# Heavy and light chain mutations against a rubrerythrin-family protein

The target was a rubrerythrin diiron-binding domain-containing protein from Chloroflexota, possibly one domain of a longer protein. Rubrerythrins are iron-binding proteins commonly linked to protection against oxidative stress.

Target sequence: MDWLSFLKIMAMEEHAARAKYQLAMDLAEDQELKAFFERLRDEEAFHAQFLEGEYEKLEKKLAAQG

Starting antibody Fv, heavy and light chains: VH: QVQLVQSGAELKKPGSSVKVSCKASGYTFTDSFMNWVKQAPGQGLEWIGRIDPETGATHYNQDFKDKATLTVDKSTNTAYMELSSLRSEDTAVYYCARETRGSLKDWGQGTLVTVSS VL: DIQMTQSPSTLSASVGDRVTITCKASENITFILSWYQQKPGKAPKLLIYGTDFLQTGVPSRFSGSGSGTDFTLTISSLQPDDFATYYCGQSPDLSLTFGQGTKVEVK

Folding the sequences together gives this model.
Amino acid sequence: MDWLSFLKIMAMEEHAARAKYQLAMDLAEDQELKAFFERLRDEEAFHAQFLEGEYEKLEKKLAAQG
Amino acid sequence: QVQLVQSGAELKKPGSSVKVSCKASGYTFTDSFMNWVKQAPGQGLEWIGRIDPETGATHYNQDFKDKATLTVDKSTNTAYMELSSLRSEDTAVYYCARETRGSLKDWGQGTLVTVSS
Amino acid sequence: DIQMTQSPSTLSASVGDRVTITCKASENITFILSWYQQKPGKAPKLLIYGTDFLQTGVPSRFSGSGSGTDFTLTISSLQPDDFATYYCGQSPDLSLTFGQGTKVEVK
């Protein structure tokens, strides 16, 4: 199993989800619904950032082993 | 096999409008954003905008916000781009492209729109 | 919007050369960068996504590297089929932006 590839793909999926919620947020007219999508967008952005950080940690660990 | 088939070349006069179609097959149409890209003669690639076919929601490059309108018809798996108030600088090849994980994985063959008097 | 700057704008090379094209982002985009190949009269073709993932059917002589703001496309041994224009594109910003392109032409 290539864990570096897995983490990178997952981060890319989180960015795609972020984009989907941004579009939903922009489309929605109800302010409470917009706030809901804004929150979901921000959670996906945080998930992407977290995955990217874990990718970098793992990459450094594997490089130190070689 | 994913295919994006675009409508044919258009010759238009300044001030008119044009609607380019992009018929998708080989995947679930509502699962991927559809993007539109402009390439003026001898120039690079310029992103126009994207549409989520599931909801109809759009996001435009600010340079195209007052020029392009993106729509979809889910019943025919077809995306559309309409360009309004055509001018000579709108002469270009226009591509539709399917977005997967933020990359433009599948591209239409392009539609040449020529604007001349 | 994040600007993408490619260098060089034009590159003259011979079959068998190692070719390196760079792309710089105006802001950190981590690793969410793609490379596209375009030949005259044809649509662009995705070569690499996520900085270094080879798209299915792309020859292994193509590779990508980099992170953050500095990215590289490498062709390890240029083939006749590789004379084309190459574009980088980024997507972590919600607006897609492309580099201005690098034309690889016969020396």
């Amino acid at each position: 199993m290539d864990w570096l590839s897995f983490l990178k793909i997952m981060a890319m999926e989180e960015h795609a989800a972020r984009a989907k919620y941004q579009l939903a947020m922009d489309l929605a007219e109800d302010q409470e619904l917009k706030a809901f999508f804004e929150r979901l967008r921000d959670e996906e952005a945080f998930h992407a950032q977290f995955l990217e950080g874990e990718y970098e940690k793992l990459e450094k660990k594997l490089a130190a082993q070689g | 096999q994913v295919q994006l088939v675009q409508s044919g070349a258009e010759l238009k006069k300044p001030g008119s409008s044009v609607k380019v179609s992009c018929k998708a097959s080989g995947y679930t149409f509502t699962d991927s954003f559809m993007n539109w890209v402009k390439q003026a003669p001898g120039q690079g690639l310029e992103w126009i905008g994207r549409i989520d076919p599931e909801t109809g929601a759009t996001h435009y490059n600010q340079d195209f916000k007052d020029k392009a309108t993106l729509t979809v018809d889910k019943s025919t798996n077809t995306a559309y781009m309409e360009l309004s108030s055509l001018r000579s600088e709108d002469t270009a090849v226009y591509y539709c492209a399917r977005e997967t994980r933020g990359s433009l994985k599948d591209w239409g063959q392009g539609t040449l729109v020529t604007v001349s008097s | 919007d994040i600007q993408m700057t490619q260098s060089p704008s034009t590159l003259s090379a011979s079959v068998g050369d190692r070719v390196t094209i760079t792309c710089k982002a105006s802001e950190n985009i981590t690793f969410i960068l793609s490379w596209y190949q375009q030949k005259p009269g044809k649509a662009p073709k995705l070569l690499i996504y996520g900085t270094d993932f080879l798209q299915t059917g792309v020859p292994s002589r193509f590779s990508g590297s980099g992170s953050g703001t500095d990215f590289t496309l490498t062709i390890s041994s240029l083939q006749p089929d590789d004379f084309a224009t190459y574009y980088c594109g980024q997507s972590p910003d919600l607006s897609l932006t492309f580099g201005q392109g690098t034309k690889v032409e016969v020396k």

The antibody site lay on target helices and combined an oily strip (Ala11, Met12, Ala19, Leu23, Ala24, Leu27) with charged and polar residues (Lys8, Glu13, His15, Lys20, Glu52). In the starting model, the heavy chain covered the Lys20 to Leu27 side, and the light chain covered the area around Lys8, Met12 and Glu52. Residues are numbered sequentially along each chain, not by an antibody scheme.

Everything reported here is computed: a model predicted the structures, and its confidence in the interface, not a laboratory measurement, set each outcome. Whether any of these antibodies really binds is unknown. Each mutant was compared with the reference, the best design up to that point.

## 1. Heavy A57W + R101K, light F31I + F53R

This mutant carried two heavy chain mutations, A57W and R101K, and two in the light chain, F31I and F53R. Predicted binding was much weaker, and the starting design stayed the reference.

In the reference, heavy Ala57 (CDR-H2) sat against target Leu23 and Leu27, while heavy Arg101 (CDR-H3) formed a salt bridge with Glu13. Light Phe31 (CDR-L1) covered Lys8, Ala11, Glu52 and Tyr55, and light Phe53 (CDR-L2) covered Ser5, Lys8, Ile9 and Met12. The mutant complex could not be placed reliably, so its new contacts are unknown. Arg53 may have been unfavorable because it brought positive charge towards Lys8, but the four mutations cannot be separated.

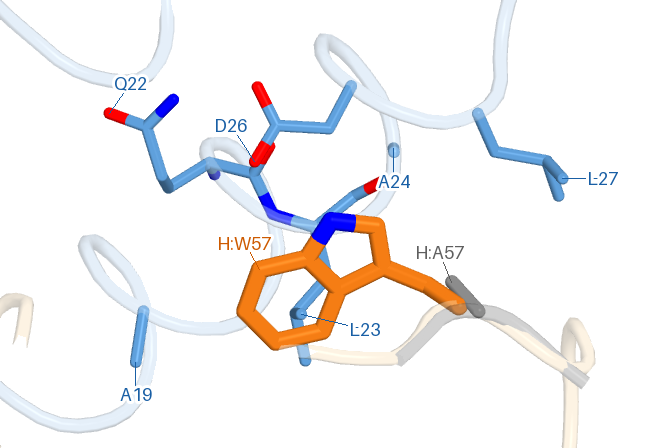
Heavy A57W laid onto the earlier design's pose, with the old side chain in gray, the new one in orange and target residues Ala19, Gln22, Leu23, Ala24, Asp26 and Leu27 in blue. Each close-up shows one of several predicted models, with close polar atoms joined by dashes; some don't hold up in repeat predictions, and the text doesn't count them.

## 2. Heavy F33P + D52A, light T30K + I32P

Here the heavy chain received F33P and D52A, and the light chain T30K and I32P. Predicted binding fell sharply, and the reference did not change.

Heavy Phe33 (CDR-H1) had rested on target Ala19, Lys20 and Leu23, and heavy Asp52 (CDR-H2) had paired with Lys20 in a salt bridge. In CDR-L1, light Thr30 hydrogen-bonded to Glu52, and light Ile32 touched Met12 and His15. No trustworthy arrangement emerged for the mutant. Losing the aromatic ring at 33 and the negative charge at 52 plausibly hurt, though the two prolines may also have disturbed their loops. The share of each mutation is unresolved.

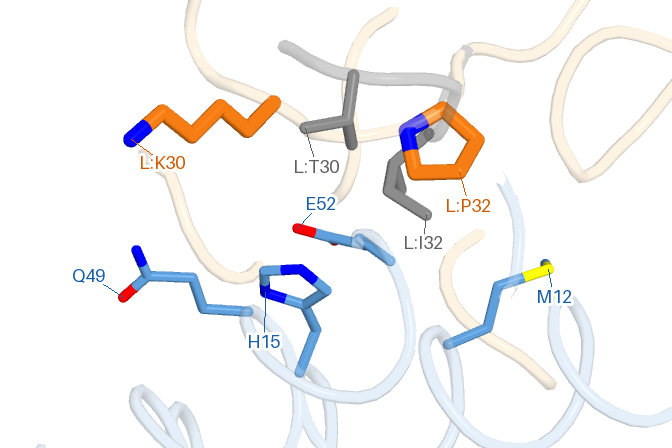
Light I32P and T30K laid onto the earlier design's pose, with target residues Met12, His15, Gln49 and Glu52.

## 3. Heavy R101K, light F31Y + Y49F + F53H

One heavy chain mutation, R101K, was joined by three in the light chain: F31Y, Y49F and F53H. The mutant was predicted to bind much more weakly than the reference, which was kept.

Light Tyr49, a framework residue, had lain against target Met12. The other three positions held the contacts described for the first mutant: Arg101 with Glu13, Phe31 over the Lys8 to Tyr55 area, and Phe53 over Ser5, Lys8, Ile9 and Met12. Again the model gave no dependable placement. Histidine is smaller and more polar than phenylalanine, so it may have suited the oily part of the Phe53 site less well. That is only one candidate among four mutations.

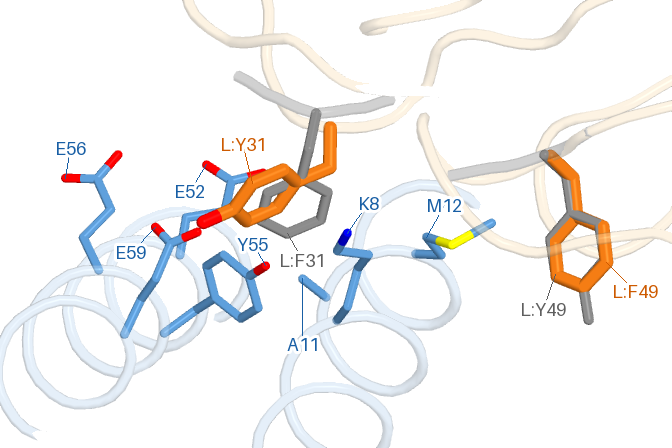
Light F31Y and Y49F laid onto the earlier design's pose, with target residues Lys8, Ala11, Met12, Glu52, Tyr55, Glu56 and Glu59.

## 4. Heavy D52L

This mutant had a single mutation, D52L in CDR-H2. Its predicted binding was much weaker, so the starting design remained the reference.

Heavy Asp52 had formed a salt bridge with target Lys20. Leucine is uncharged and cannot do so, and the model no longer settled on a credible complex. Since nothing else was altered, the predicted loss belongs to this substitution. The likely reason is that Lys20 needs a negative partner here, which an oily side chain cannot replace.

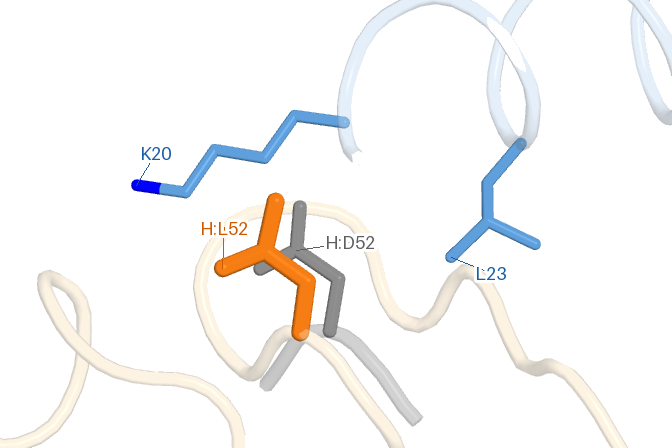
Heavy D52L, with target residues Lys20 and Leu23.

## 5. Heavy T55I

The only mutation was T55I, also in CDR-H2. Predicted binding was stronger, and the mutant became the new reference.

Heavy Thr55 had only grazed target Leu27. Ile55 settled against both Ala24 and Leu27. Elsewhere, heavy Asp52 gained packing against Lys20, and heavy Arg101 gained a contact with Ile9. The probable reason is polarity: isoleucine offers a wholly hydrocarbon surface to an oily patch, where threonine carries a hydroxyl.

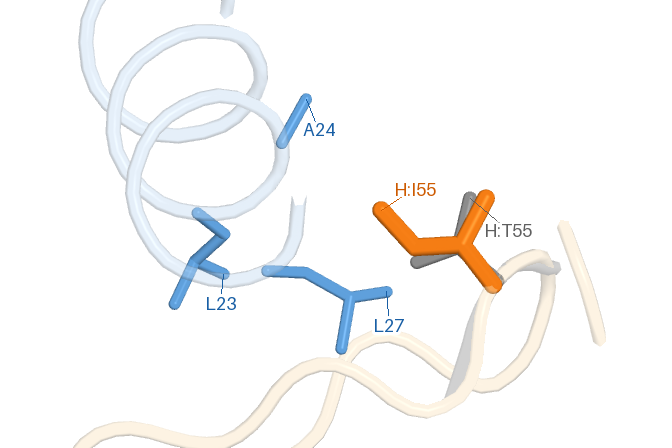
Heavy T55I, with target residues Leu23, Ala24 and Leu27.

## 6. Heavy E54D + R101K, light T30N + F31D

Built on the Ile55 reference, this mutant combined heavy E54D and R101K with light T30N and F31D. Predicted binding was far weaker, and none of the four was carried forward.

Heavy Glu54 (CDR-H2) had shared target Lys20 with Asp52 through a second salt bridge. Arg101 was bridged to Glu13, Thr30 was hydrogen-bonded to Glu52, and Phe31 covered Lys8, Ala11, Glu52 and Tyr55. The model could not position the mutant with any assurance. Asp31 replaced a large aromatic with a small acid close to Glu52, a plausible source of repulsion. Still, the combination does not reveal which mutation mattered most.

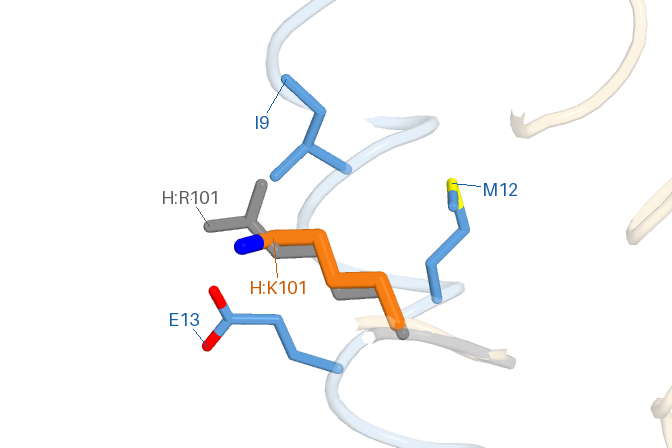
Heavy R101K, with target residues Ile9, Met12 and Glu13.

## 7. Light L94I

A single light chain mutation, L94I in CDR-L3, was tested. Predicted binding was essentially unchanged, and the reference kept Leu94.

Both side chains rested on target Ala19 and Gln22. The packing of heavy Asp52 on Lys20 and of heavy Arg101 on Ile9 disappeared from the model, without a visible penalty. Leucine and isoleucine are equally oily and equal in size, which probably explains why they were interchangeable here.

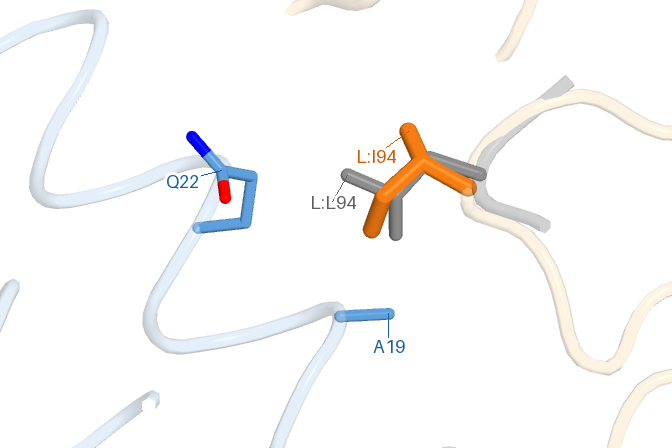
Light L94I, with target residues Ala19 and Gln22.

## 8. Light F53V

This mutant carried F53V alone, in CDR-L2. Predicted binding was much weaker, and Phe53 was retained.

Light Phe53 had spread over target Ser5, Lys8, Ile9 and Met12. Val53 kept no more than a marginal touch on Lys8, and heavy Arg101 also lost its contact with Ile9. Valine is oily too, so hydrophobicity alone was evidently not enough. The likely shortfall is size, as valine lacks the broad aromatic ring that reached all four residues.

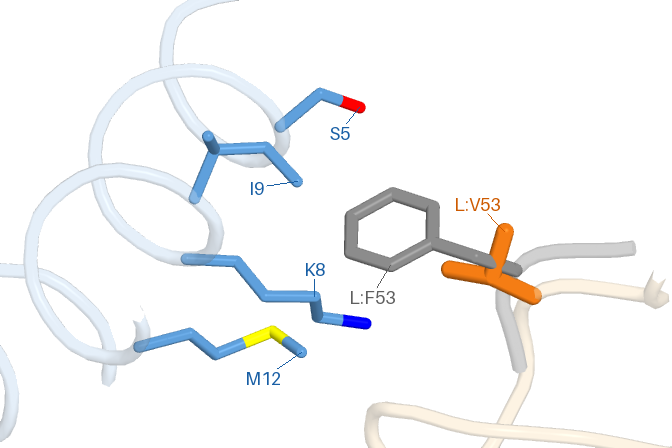
Light F53V, with target residues Ser5, Lys8, Ile9 and Met12.

## 9. Light I32L

The mutation was I32L, in CDR-L1. Predicted binding was stronger, and Leu32 joined Ile55 in the new reference.

Light Leu32 met the same target residues as Ile32 had, Met12 and His15, while heavy Arg101 lost its contact with Ile9. The listed contacts therefore do not explain the gain. A different fit of the leucine side chain is possible, but the model gives no direct evidence for it.

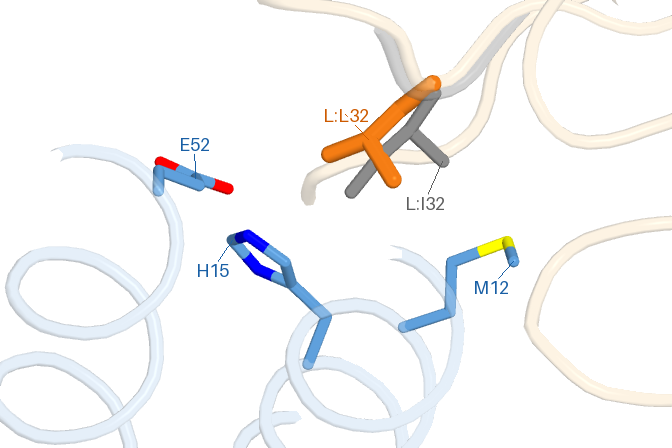
Light I32L, with target residues Met12, His15 and Glu52.

## 10. Heavy S32H + I55T + S103G, light L94G

Three heavy chain mutations, S32H, I55T and S103G, were combined with light L94G. Predicted binding was much weaker, and the reference was unchanged.

Heavy Thr55 lost the hold on target Ala24 and only skimmed Leu27. Light Gly94 gave up the contacts with Ala19 and Gln22. Heavy positions 32 and 103 made no lasting target contact before or after, although Arg101 regained Ile9. The drop probably reflects oily surface lost at 55 and 94, but the mutant cannot divide the effect between them or rule out the other two.

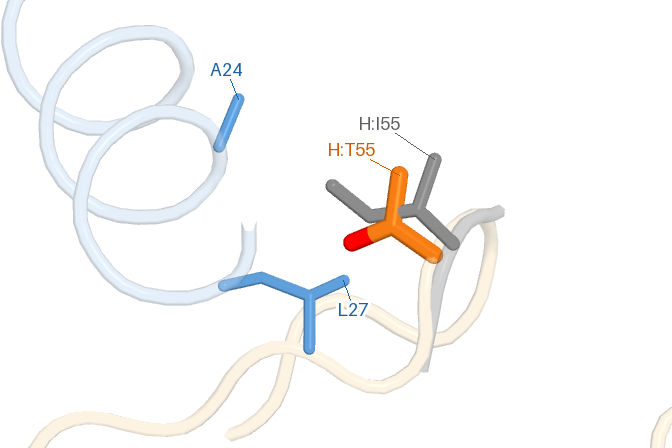
Heavy I55T, with target residues Ala24 and Leu27.

## 11. Heavy A57G

This mutant changed one CDR-H2 residue, A57G. Predicted binding held level, and the reference kept Ala57.

Heavy Ala57 had rested on target Leu23 and Leu27, whereas Gly57 made only faint contact with them. The mutation removed a single methyl group, which probably contributed little to the predicted interface.

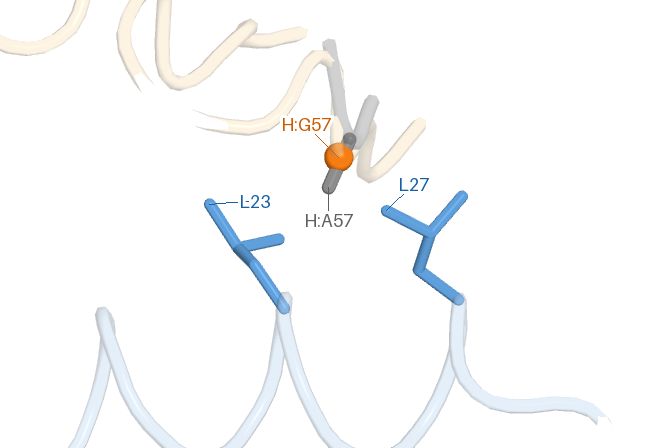
Heavy A57G, with target residues Leu23 and Leu27.

## 12. Heavy A57Y

The same heavy chain position was given a large aromatic, A57Y. Predicted binding was far weaker, and Ala57 stayed.

Alanine had sat against target Leu23 and Leu27; with tyrosine, no reliable complex was obtained. The most likely reason is bulk, since there may be too little room between this part of CDR-H2 and the helix for a large ring.

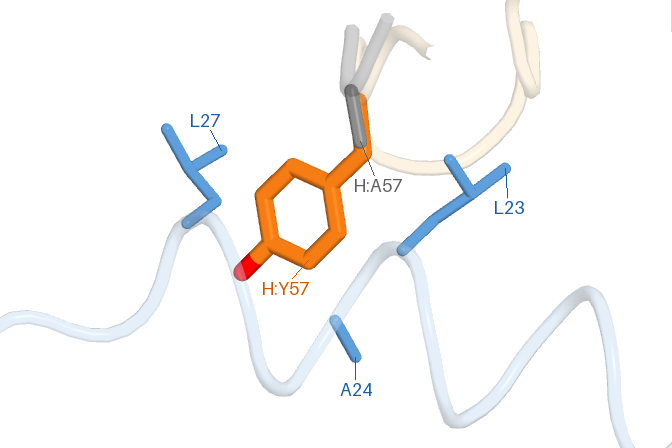
Heavy A57Y, with target residues Leu23, Ala24 and Leu27.

## 13. Heavy I55Y + R101Y, light T30S + F53V

This mutant joined heavy I55Y and R101Y to light T30S and F53V. Predicted binding was much weaker, and the reference was kept.

Heavy Tyr55 lost Ala24 and only brushed target Lys20 and Leu27. Tyr101 touched Met12 and Glu13 and hydrogen-bonded to Glu13, but the salt bridge was gone. Light Ser30 had a fainter contact with Glu52 than Thr30, and Val53 retained just a trace of contact with Lys8. F53V had been damaging by itself, so the loss of that aromatic probably contributed. The other three effects remain unseparated.

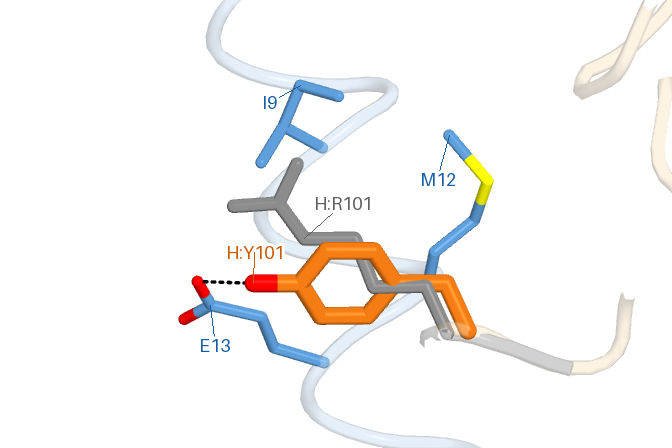
Heavy R101Y, with target residues Ile9, Met12 and Glu13.

## 14. Heavy R50M, light L32Y + D93G + L94I

Heavy R50M was combined with three light chain mutations: L32Y, D93G and L94I. Predicted binding was stronger, and all four mutations entered the new reference.

Light Tyr32 showed the largest change. Leu32 had touched target Met12 and His15; Tyr32 also reached Ala11 and Glu52, and hydrogen-bonded to His15 and Glu52. Ile94 kept Ala19 and Gln22 and added Leu23. Heavy position 50 (CDR-H2) only grazed Leu23 with either residue, and light position 93 (CDR-L3) had no lasting contact. Light Phe31 lost its packing on Glu52. Tyrosine's mix of aromatic surface and a polar hydroxyl plausibly suits this mixed site, but the gain belongs to the set.

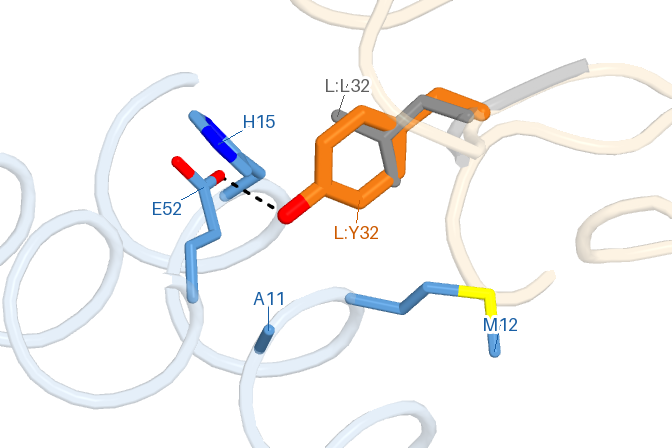
Light L32Y, with target residues Ala11, Met12, His15 and Glu52.

## 15. Heavy I55V

One mutation, I55V, was made in CDR-H2. Predicted binding was much the same, and the reference kept Ile55.

Heavy Val55 still rested on target Leu27 but lost Ala24, while heavy His59 gained a contact with Leu23. Valine is slightly smaller than isoleucine yet just as nonpolar, which probably let it serve nearly as well.

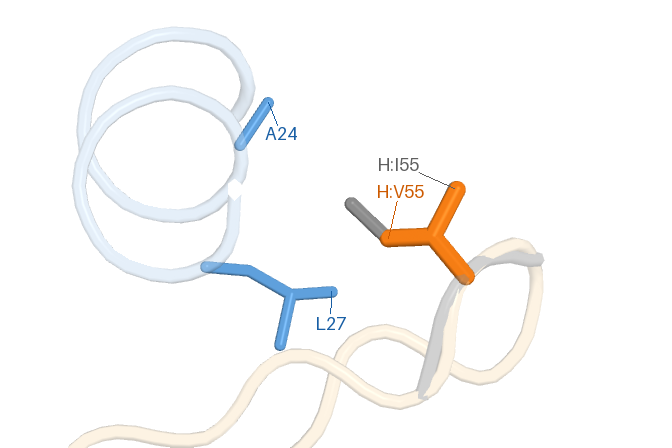
Heavy I55V, with target residues Ala24 and Leu27.

## The final design

The best design overall was the mutant from trial 14. Relative to the start, it carried heavy R50M and T55I and light I32Y, D93G and L94I, and its predicted binding was much stronger.

Final heavy and light chains: VH: QVQLVQSGAELKKPGSSVKVSCKASGYTFTDSFMNWVKQAPGQGLEWIGMIDPEIGATHYNQDFKDKATLTVDKSTNTAYMELSSLRSEDTAVYYCARETRGSLKDWGQGTLVTVSS VL: DIQMTQSPSTLSASVGDRVTITCKASENITFYLSWYQQKPGKAPKLLIYGTDFLQTGVPSRFSGSGSGTDFTLTISSLQPDDFATYYCGQSPGISLTFGQGTKVEVK

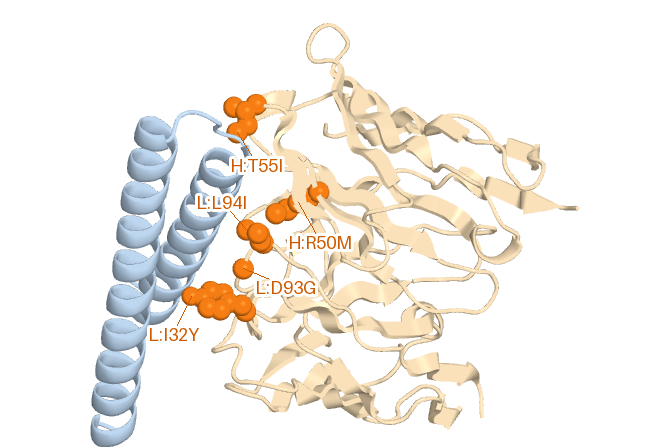
The whole final complex, with the target in pale blue, the binder in pale orange and the side chains that differ from the start as orange spheres.

## What this target wants from a binder

The predictions favor a negative charge opposite target Lys20. Heavy Asp52 supplied it, and replacing it with leucine alone was very costly. Heavy Glu54 formed a second salt bridge, but was changed only in company. Heavy Arg101 faced Glu13, and light Asp52 faced Lys8. Both pairings make chemical sense, though Arg101 was never tested alone and light Asp52 was never changed.

Over Ala24 and Leu27, heavy position 55 favors a branched, oily side chain: isoleucine beat threonine, and valine matched it. Next to it, heavy position 57 should stay small. Glycine was tolerated, while tyrosine alone was very unfavorable.

On the light chain, position 53 needs a broad aromatic such as phenylalanine to cover Ser5, Lys8, Ile9 and Met12; valine fell far short. Position 32 favors leucine over isoleucine. Tyrosine looks promising there because it adds contacts to His15 and Glu52, although it arrived with three other mutations. Position 94 accepts leucine or isoleucine, while glycine was seen only within a much weaker combination.

Heavy Phe33 and light Phe31 also cover much of the site. Their replacements were tried only in groups that did poorly, so keeping them is prudent rather than proven. Above all, the predictions advise against removing charge opposite Lys20, shrinking light Phe53 or crowding heavy position 57.